# Side-chain substitutions in a nanobody directed at a Clp protease N-terminal domain

A surface that mixes hydrocarbon with polar groups makes competing demands on a binder. Covering its aliphatic and aromatic side chains releases ordered water, but any charge or backbone amide covered along with them loses its hydration and needs a new partner. The site considered here, on a Clp protease N-terminal domain-containing protein from Actinocrinis sp., posed this problem across a set of largely apolar helix faces and their neighbouring loops. All structures and binding outcomes were computed, and none was measured.

Target sequence: MSASEEARTLRHDYLGTEHFLLALIRDDQSTAGRMLNALGIAPATVRRDIEQAVPAGNVAETSGHLPFAPAAKQVLELTLREAARLNSPYIGSGHVLLGLVREGHGPGARVLSALGVDLARARNAERLVREGDGGQPQA

Starting nanobody (VHH) sequence: QVQLQESGGGLVQAGGSLRLSCAASGSSFSFGQMGWYRQAPGKQRELVAVIFFDLGVGADSVKGRFTISRDNAKNTVYLQMDSLRPEDTAVYYCNANEDKFNDASYWGQGTQVTVSS

Folding the sequences together gives this model.
């Protein structure tokens, strides 16, 4: 699910860390969704906390790609670093969630921190989801 | 049916440059993530660079030497490779994902890059 859709729904003219997190909670079967489940975090709780922390905007309509807020840019850089740390053959939703937690300062990270998620717990959740899949590296 | 086609590979001397291209066809939808991976003989495929819409990020191994970019009108991603080294020798694969953070992706067939010392 697109972070751009979440931003437009909130009538924002930017892509922030809150929109990444909102996009991640929409698919409970993704790696990130299963990590959040392992951490005991309900999607509805996350959405409520984001909407309380980040008010809806009043931007009417935007076309094309929305610019990234600075914290969102850092999340994407850290997403790549988490994928590299894990020797992952791809970048997936779990790496985005780790990047969010690692970034630490944007609204997405702040909501996760308030719900008790730190980087050690998030990395452990990723490991448990990956090991629970029994997966092998793709060829 | 989405197809990714890489081009621009070849033989180049160390210190040289190449520009890889990857054109996506068979779909009108926009990809939120496109990227380049490489696989050297006997090695596992590794991430080289990814572009999220208009934000490119490169792996530490190619930092400062490779630049990823895209042309949305042509549905094409590029990898500008400068200051090439023999260890950059590999098959380079294009990858694309829809504008969502999930594990599904499309792969090209690969283009060979060979850097002679």
């Amino acid at each position: 699910m697109s972070a751009s859709e979440e931003a437009r729904t909130l009538r924002h003219d930017y892509l922030g860390t809150e929109h990444f997190l909102l996009a991640l909670i929409r698919d409970d079967q993704s790696t990130a969704g299963r990590m959040l489940n392992a951490l005991g975090i309900a999607p509805a709780t996350v959405r409520r906390d984001i909407e309380q922390a980040v008010p809806a905007g009043n931007v009417a309509e935007t076309s094309g790609h929305l610019p990234f807020a600075p914290a969102a840019k850092q999340v994407l850089e850290l997403t790549l670093r988490e994928a590299a740390r894990l020797n992952s053959p791809y970048i997936g939703s779990g790496h985005v969630l780790l990047g969010l937690v690692r970034e630490g300062h944007g609204p997405g990270a702040r909501v996760l921190s308030a719900l008790g998620v730190d980087l050690a717990r998030a990395r452990n959740a990723e490991r448990l989801v990956r090991e629970g899949d029994g997966g092998q590296p793709q060829a | 049916q989405v197809q990714l086609q890489e081009s621009g590979g070849g033989l180049v001397q160390a210190g040289g440059s190449l520009r890889l291209s990857c054109a996506a066809s068979g779909s009108s939808f926009s990809f939120g993530q496109m990227g380049w991976y490489r696989q050297a003989p006997g090695k596992q495929r590794e991430l080289v660079a990814v572009i999220f819409f208009d934000l490119g990020v490169g792996a530490d191994s190619v930092k400062g030497r490779f630049t990823i970019s895209r042309d949305n009108a042509k549905n094409t991603v590029y990898l500008q490779m400068d200051s090439l080294r023999p260890e950059d020798t590999a098959v380079y694969y294009c990858n694309a994902n829809e504008d969502k953070f999930n594990d599904a992706s499309y792969w090209g067939q690969g283009t060979q890059v060979t850097v002679s010392s």

Residues are numbered sequentially along each chain, without an antibody numbering scheme. In the starting model, binder framework residue Y37 lay against target P89 and Y90, and L47 against target L80 and I91. The binder's CDR2 stretched from target H65 and F68 to the helix bearing K73, L76, E77 and L80. In CDR3, F101 sat among target F20, L24, S93 and V96, while D103 hydrogen-bonded to target T31. Each mutant was built on the current lead, initially this starting design, and compared with it.

## F53N

For the binder carrying F53N, predicted association with the target was strongly favored over the starting design. The CDR2 phenylalanine had rested against target H65 and F68, and asparagine retained both neighbours, while binder D99 gained a hydrogen bond to the backbone of target M1. A smaller, polar side chain may have fitted this loop region more easily, although the local contacts did not explain so large a gain. The mutant became the current lead.

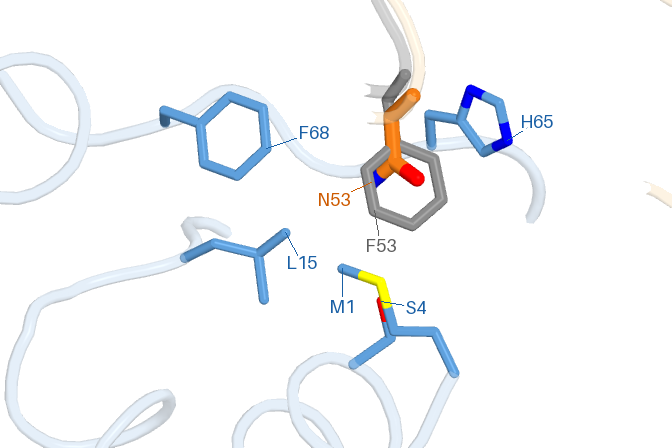
F53N near target M1, H65 and F68, with the old side chain in gray, the new one in orange and target residues in blue. Each close-up shows one of several predicted models, with close polar atoms joined by dashes; the description keeps to bonds found in a majority of the models.

## K100M

With K100M, the predicted affinity rose. The CDR3 lysine had only grazed target S2, whereas methionine reached the ring of target F68. Binder D99 also gained hydrogen bonds to the side chain and backbone of target S2, and D103 to the backbone of target T31. Methionine offers a similarly flexible chain without a charge to desolvate, which probably suited the apolar surroundings. K100M was carried forward.

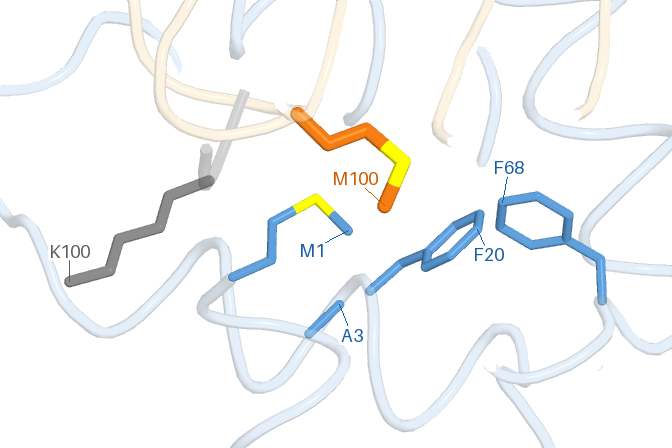
K100M near target M1, A3, F20 and F68, with the old binder superposed on the new pose.

## F52I

The modelled affinity of the F52I variant came out far behind that of the current lead. Phenylalanine at this CDR2 position had spanned target L76 and I91, but isoleucine reached only L76. Since both side chains are hydrophobic, the loss pointed to shape: a short, β-branched residue apparently could not fill the space occupied by the ring. F52 was retained.

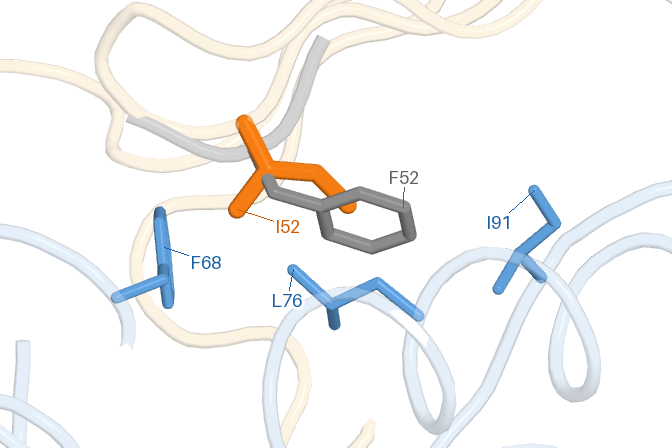
F52I beside target F68, L76 and I91.

## N53D

The prediction for N53D was that binding went down. Aspartate kept the asparagine's contacts with target H65 and F68 and even added a hydrogen bond to H65. Elsewhere, binder M100 met target F20 and D103 met target S30, but V50 lost target L80. The cost of placing a carboxylate beside an aromatic ring, and next to the binder's own D54, may have outweighed the new bond. The current lead was unchanged.

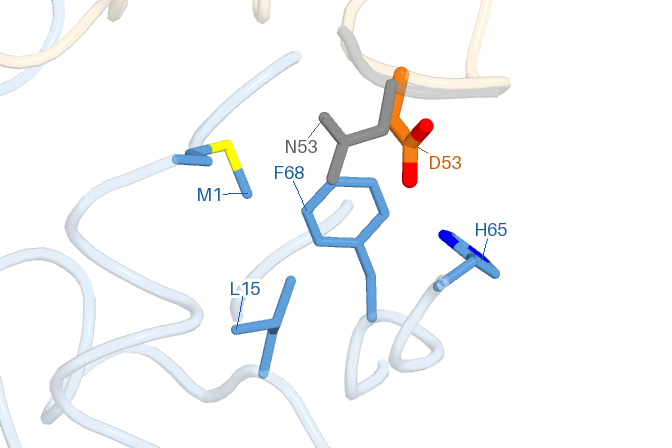
N53D beside target M1, L15, H65 and F68.

## G58Y

For the binder carrying G58Y, computed association was on par with the current lead. Tyrosine, like the CDR2 glycine it replaced, merely brushed target L80, and the only gain was a distant contact between binder D103 and target S30. The ring evidently found little surface to cover, and the mutation was not kept.

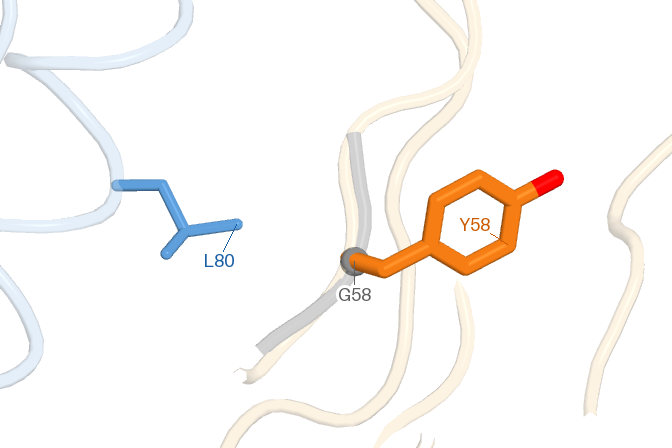
G58Y near target L80.

## D54G

With D54G, the expected affinity fell. The CDR2 aspartate had hydrogen-bonded to target H65, and glycine made no lasting contact in its place. Binder D103 gained target S30, and binder K63 no longer lay near the like-charged target R81, but these changes did not compensate. The lost hydrogen bond was the likeliest cause, perhaps with added loop flexibility. D54 remained in place.

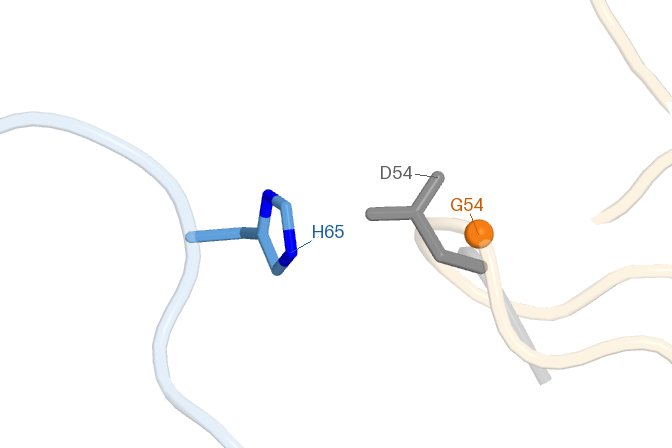
D54G beside target H65.

## V57L/N97K/S105Q

The predicted affinity of the V57L/N97K/S105Q variant came out ahead of the current lead. In CDR2, leucine kept the valine's contacts with target E77 and L80 and extended to L76. In CDR3, slight contact between N97 and target I91 gave way to a hydrogen bond from K97 to the I91 backbone, and Q105 skimmed target Y90 and A139 where serine had no regular partner. Binder Q33 also bonded to the I91 backbone, and D103 met target S30.

Fuller coverage of the helix and better pairing of the loop backbone were both plausible contributions, but no single mutation could be credited. All three were carried forward.

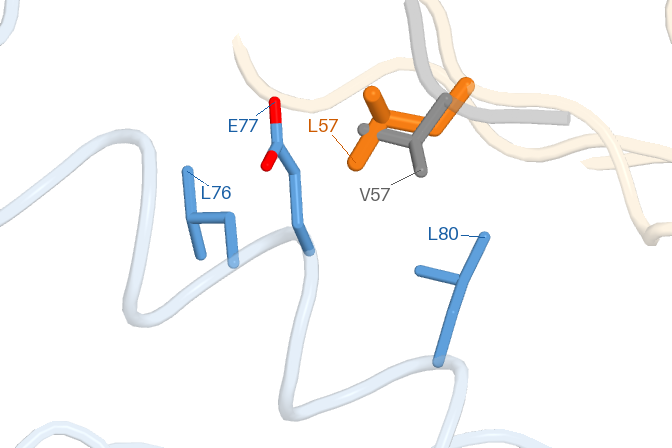
V57L against target L76, E77 and L80.

## G58Y in the L57 background

When G58Y was introduced into the new lead, predicted binding was flat. Position 58 again had only marginal contact with target L80, as either glycine or tyrosine, and binder L55 lost its contact with target L76. Lengthening the adjacent residue had apparently created no use for the ring, and glycine stayed.

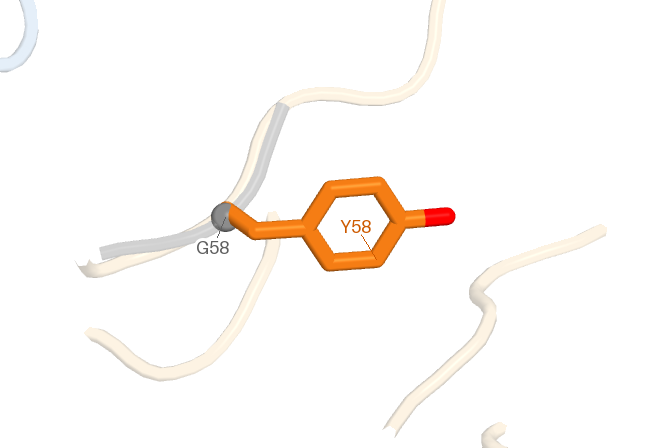
G58Y, with no target residue close enough to be drawn.

## Q33N/M100W/F101L

For the binder carrying Q33N/M100W/F101L, modelled association was disfavored relative to the current lead. Shortening Q33 in CDR1 removed its hydrogen bond to the backbone of target I91. M100, which by then lay against target M1, was replaced by a tryptophan facing F20 and F68. Leucine at 101 kept target A3, L24 and V96 but lacked the phenylalanine's contacts with F20 and A23.

Binder N53, N102 and D103 also lost touch with target M1, D27 and S30, respectively. This suggested a wider shift that could not be assigned to one mutation, and none was kept.

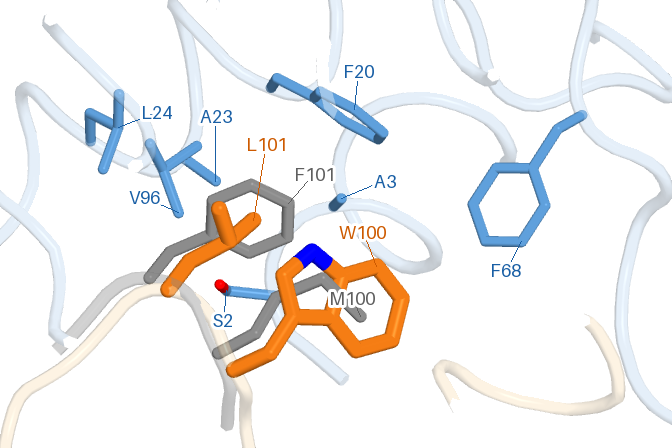
F101L and M100W among target A3, F20, A23, L24, F68 and V96.

## N102D

With N102D, the computed affinity stayed about where it was. The CDR3 asparagine had lain against target D27, so the mutation brought like charges together. The absence of a clear penalty suggested that water could screen the pair. N102 was retained.

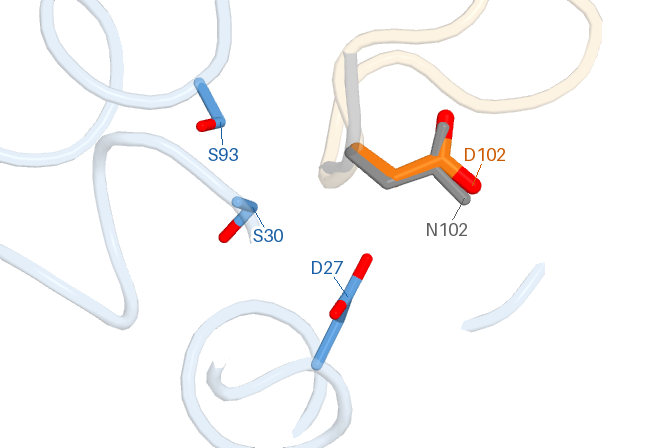
N102D near target D27, S30 and S93.

## F101V

The predicted affinity of the F101V variant came out roughly even with the current lead. Valine kept target A23 and L24 but gave up A3, F20 and V96. Binder M100 gained target F68, and D99 exchanged its hydrogen bond to the S2 backbone for simple contact with that target residue. The Q33 bond to target I91 and the N53 contact with target M1 also disappeared. The contacts did not explain why these losses cost so little, and the current lead kept F101.

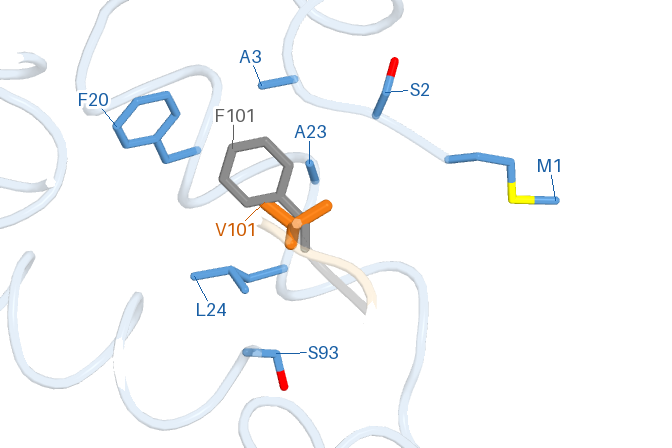
F101V among target A3, F20, A23 and L24.

## S30G

For S30G, the predicted change in binding was negligible. This CDR1 serine had been at the limit of contact with target H65, and glycine had no consistent partner. The hydroxyl presumably contributed little, and the mutation was not adopted.

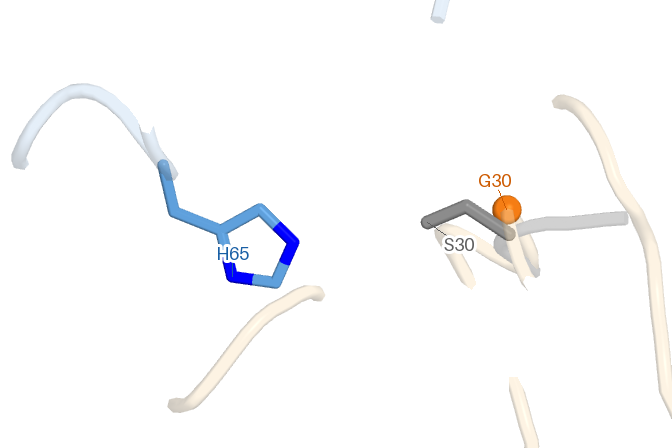
Binder mutation S30G near target H65.

## N53Q

For the binder carrying N53Q, expected association matched the current lead. Glutamine preserved the contacts with target H65 and F68, lost M1 and formed a hydrogen bond to the backbone of target L66. Taken with the phenylalanine and aspartate results, this suggested that a neutral amide mattered more here than its exact length. N53 stayed.

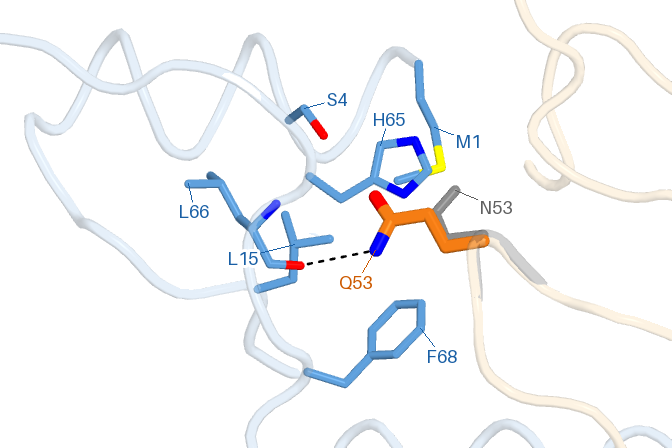
N53Q beside target M1, H65, L66 and F68.

## L55F

With L55F, the modelled affinity was essentially unchanged. Phenylalanine met the same target residues as the CDR2 leucine, namely F68, K73 and L76, while binder N53 lost target M1. Either hydrophobic side chain seemed able to cover this patch, and leucine was kept.

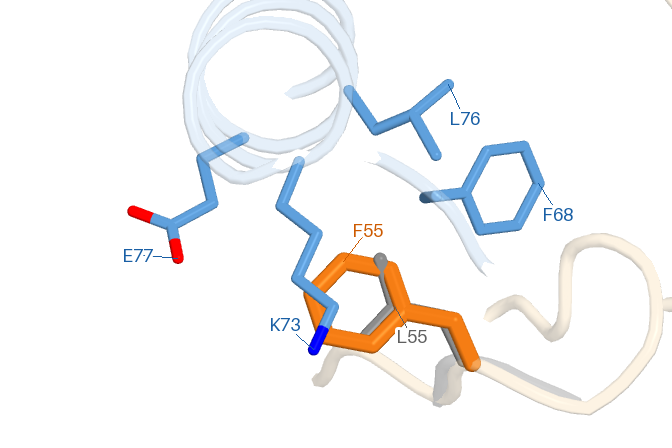
L55F against target F68, K73 and L76.

## Q33K/F52V/D54Y

The computed affinity of the Q33K/F52V/D54Y variant came out behind the current lead. K33 touched target I91 without the glutamine's backbone hydrogen bond. F52 had by this stage covered target F68, L76 and L80, of which valine retained only L76. Y54 abandoned the aspartate's bond to target H65, instead lying against P67 and F68 and bonding to the F68 backbone. Binder D99 gained contact with target S2, while N53 lost M1 and L55 lost L76.

The decline agreed with the single mutants at 52 and 54, although the three effects could not be separated. The current lead was unchanged.

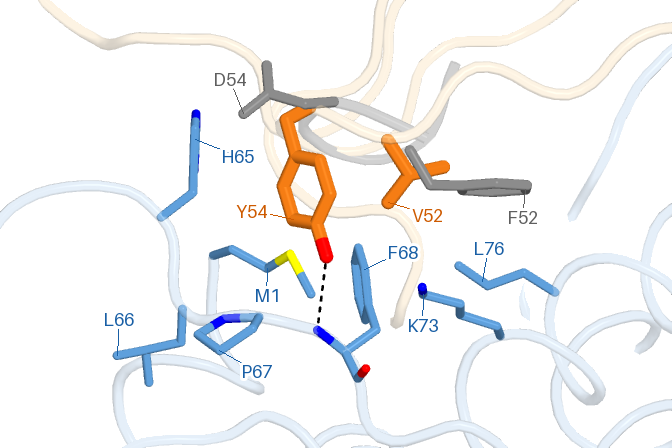
F52V and D54Y near target H65, P67, F68 and L76.

## G32Q/V50I/F52L

For G32Q/V50I/F52L, predicted binding was down. Glutamine in CDR1 reached target M1, where glycine had made no stable contact. In CDR2, I50 kept target L80 but lost the valine's contact with I91, and L52 kept F68 and L76 but lost L80. The Q33 bond to target I91 disappeared, as did the contacts of N53 with M1 and L55 with L76. Poorer filling around position 52 was again a plausible cause, though it was not isolated. These mutations were discarded.

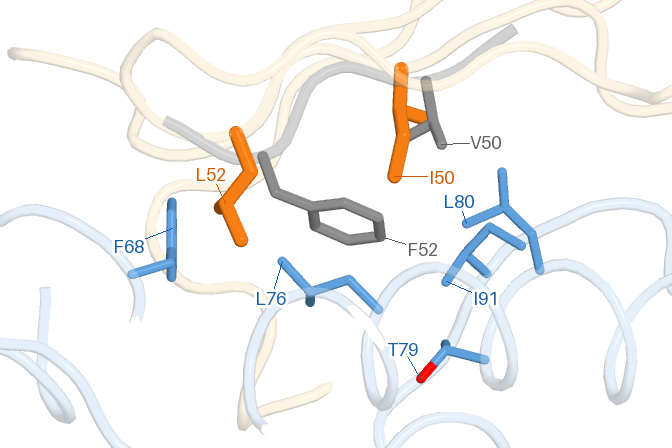
F52L and V50I among target F68, L76, L80 and I91.

## The resulting design

The best design carried F53N/V57L/N97K/K100M/S105Q. Its interface was modelled with confidence, and its predicted binding was far better than that of the starting nanobody.

Final sequence: QVQLQESGGGLVQAGGSLRLSCAASGSSFSFGQMGWYRQAPGKQRELVAVIFNDLGLGADSVKGRFTISRDNAKNTVYLQMDSLRPEDTAVYYCNAKEDMFNDAQYWGQGTQVTVSS

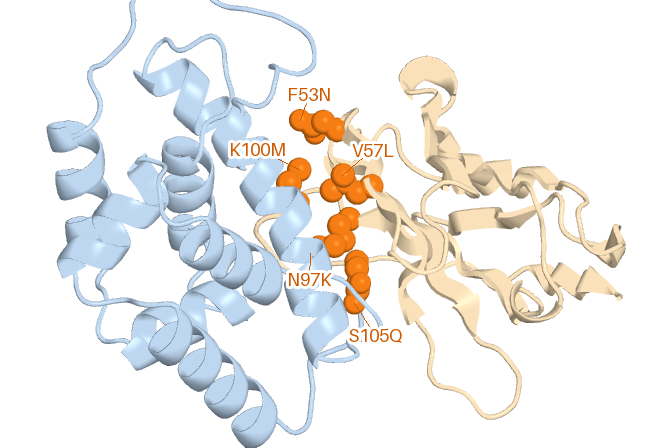
The final complex, with the target in pale blue, the binder in pale orange and side chains that differ from the start as orange spheres.

## What the target asks of a binder

The predictions favored hydrophobic coverage of target F68, L76, L80 and I91, supplied by binder L47, V50, F52, L55 and L57, with Y37 and W107 against target Y90. Position 52 appeared to need its aromatic ring, since every mutant with an aliphatic replacement fared worse, whereas 55 accepted leucine or phenylalanine. In CDR3, uncharged methionine was preferred to lysine at 100. F101 occupied the pocket around target F20 and L24, but valine served about as well.

Among polar groups, the models favored a neutral amide at binder position 53 and an aspartate at 54 to bond with target H65. Q33, Y37 and K97 paired with the backbone of target I91, D99 with target S2, and D103 with target T31 and S93, although these bonds were not tested individually.

The changes to avoid, by prediction, were phenylalanine or aspartate at 53, a smaller side chain at 52, and removal of the side chain at 54. The substitutions tried at binder positions 30, 58 and 102 offered no computed advantage.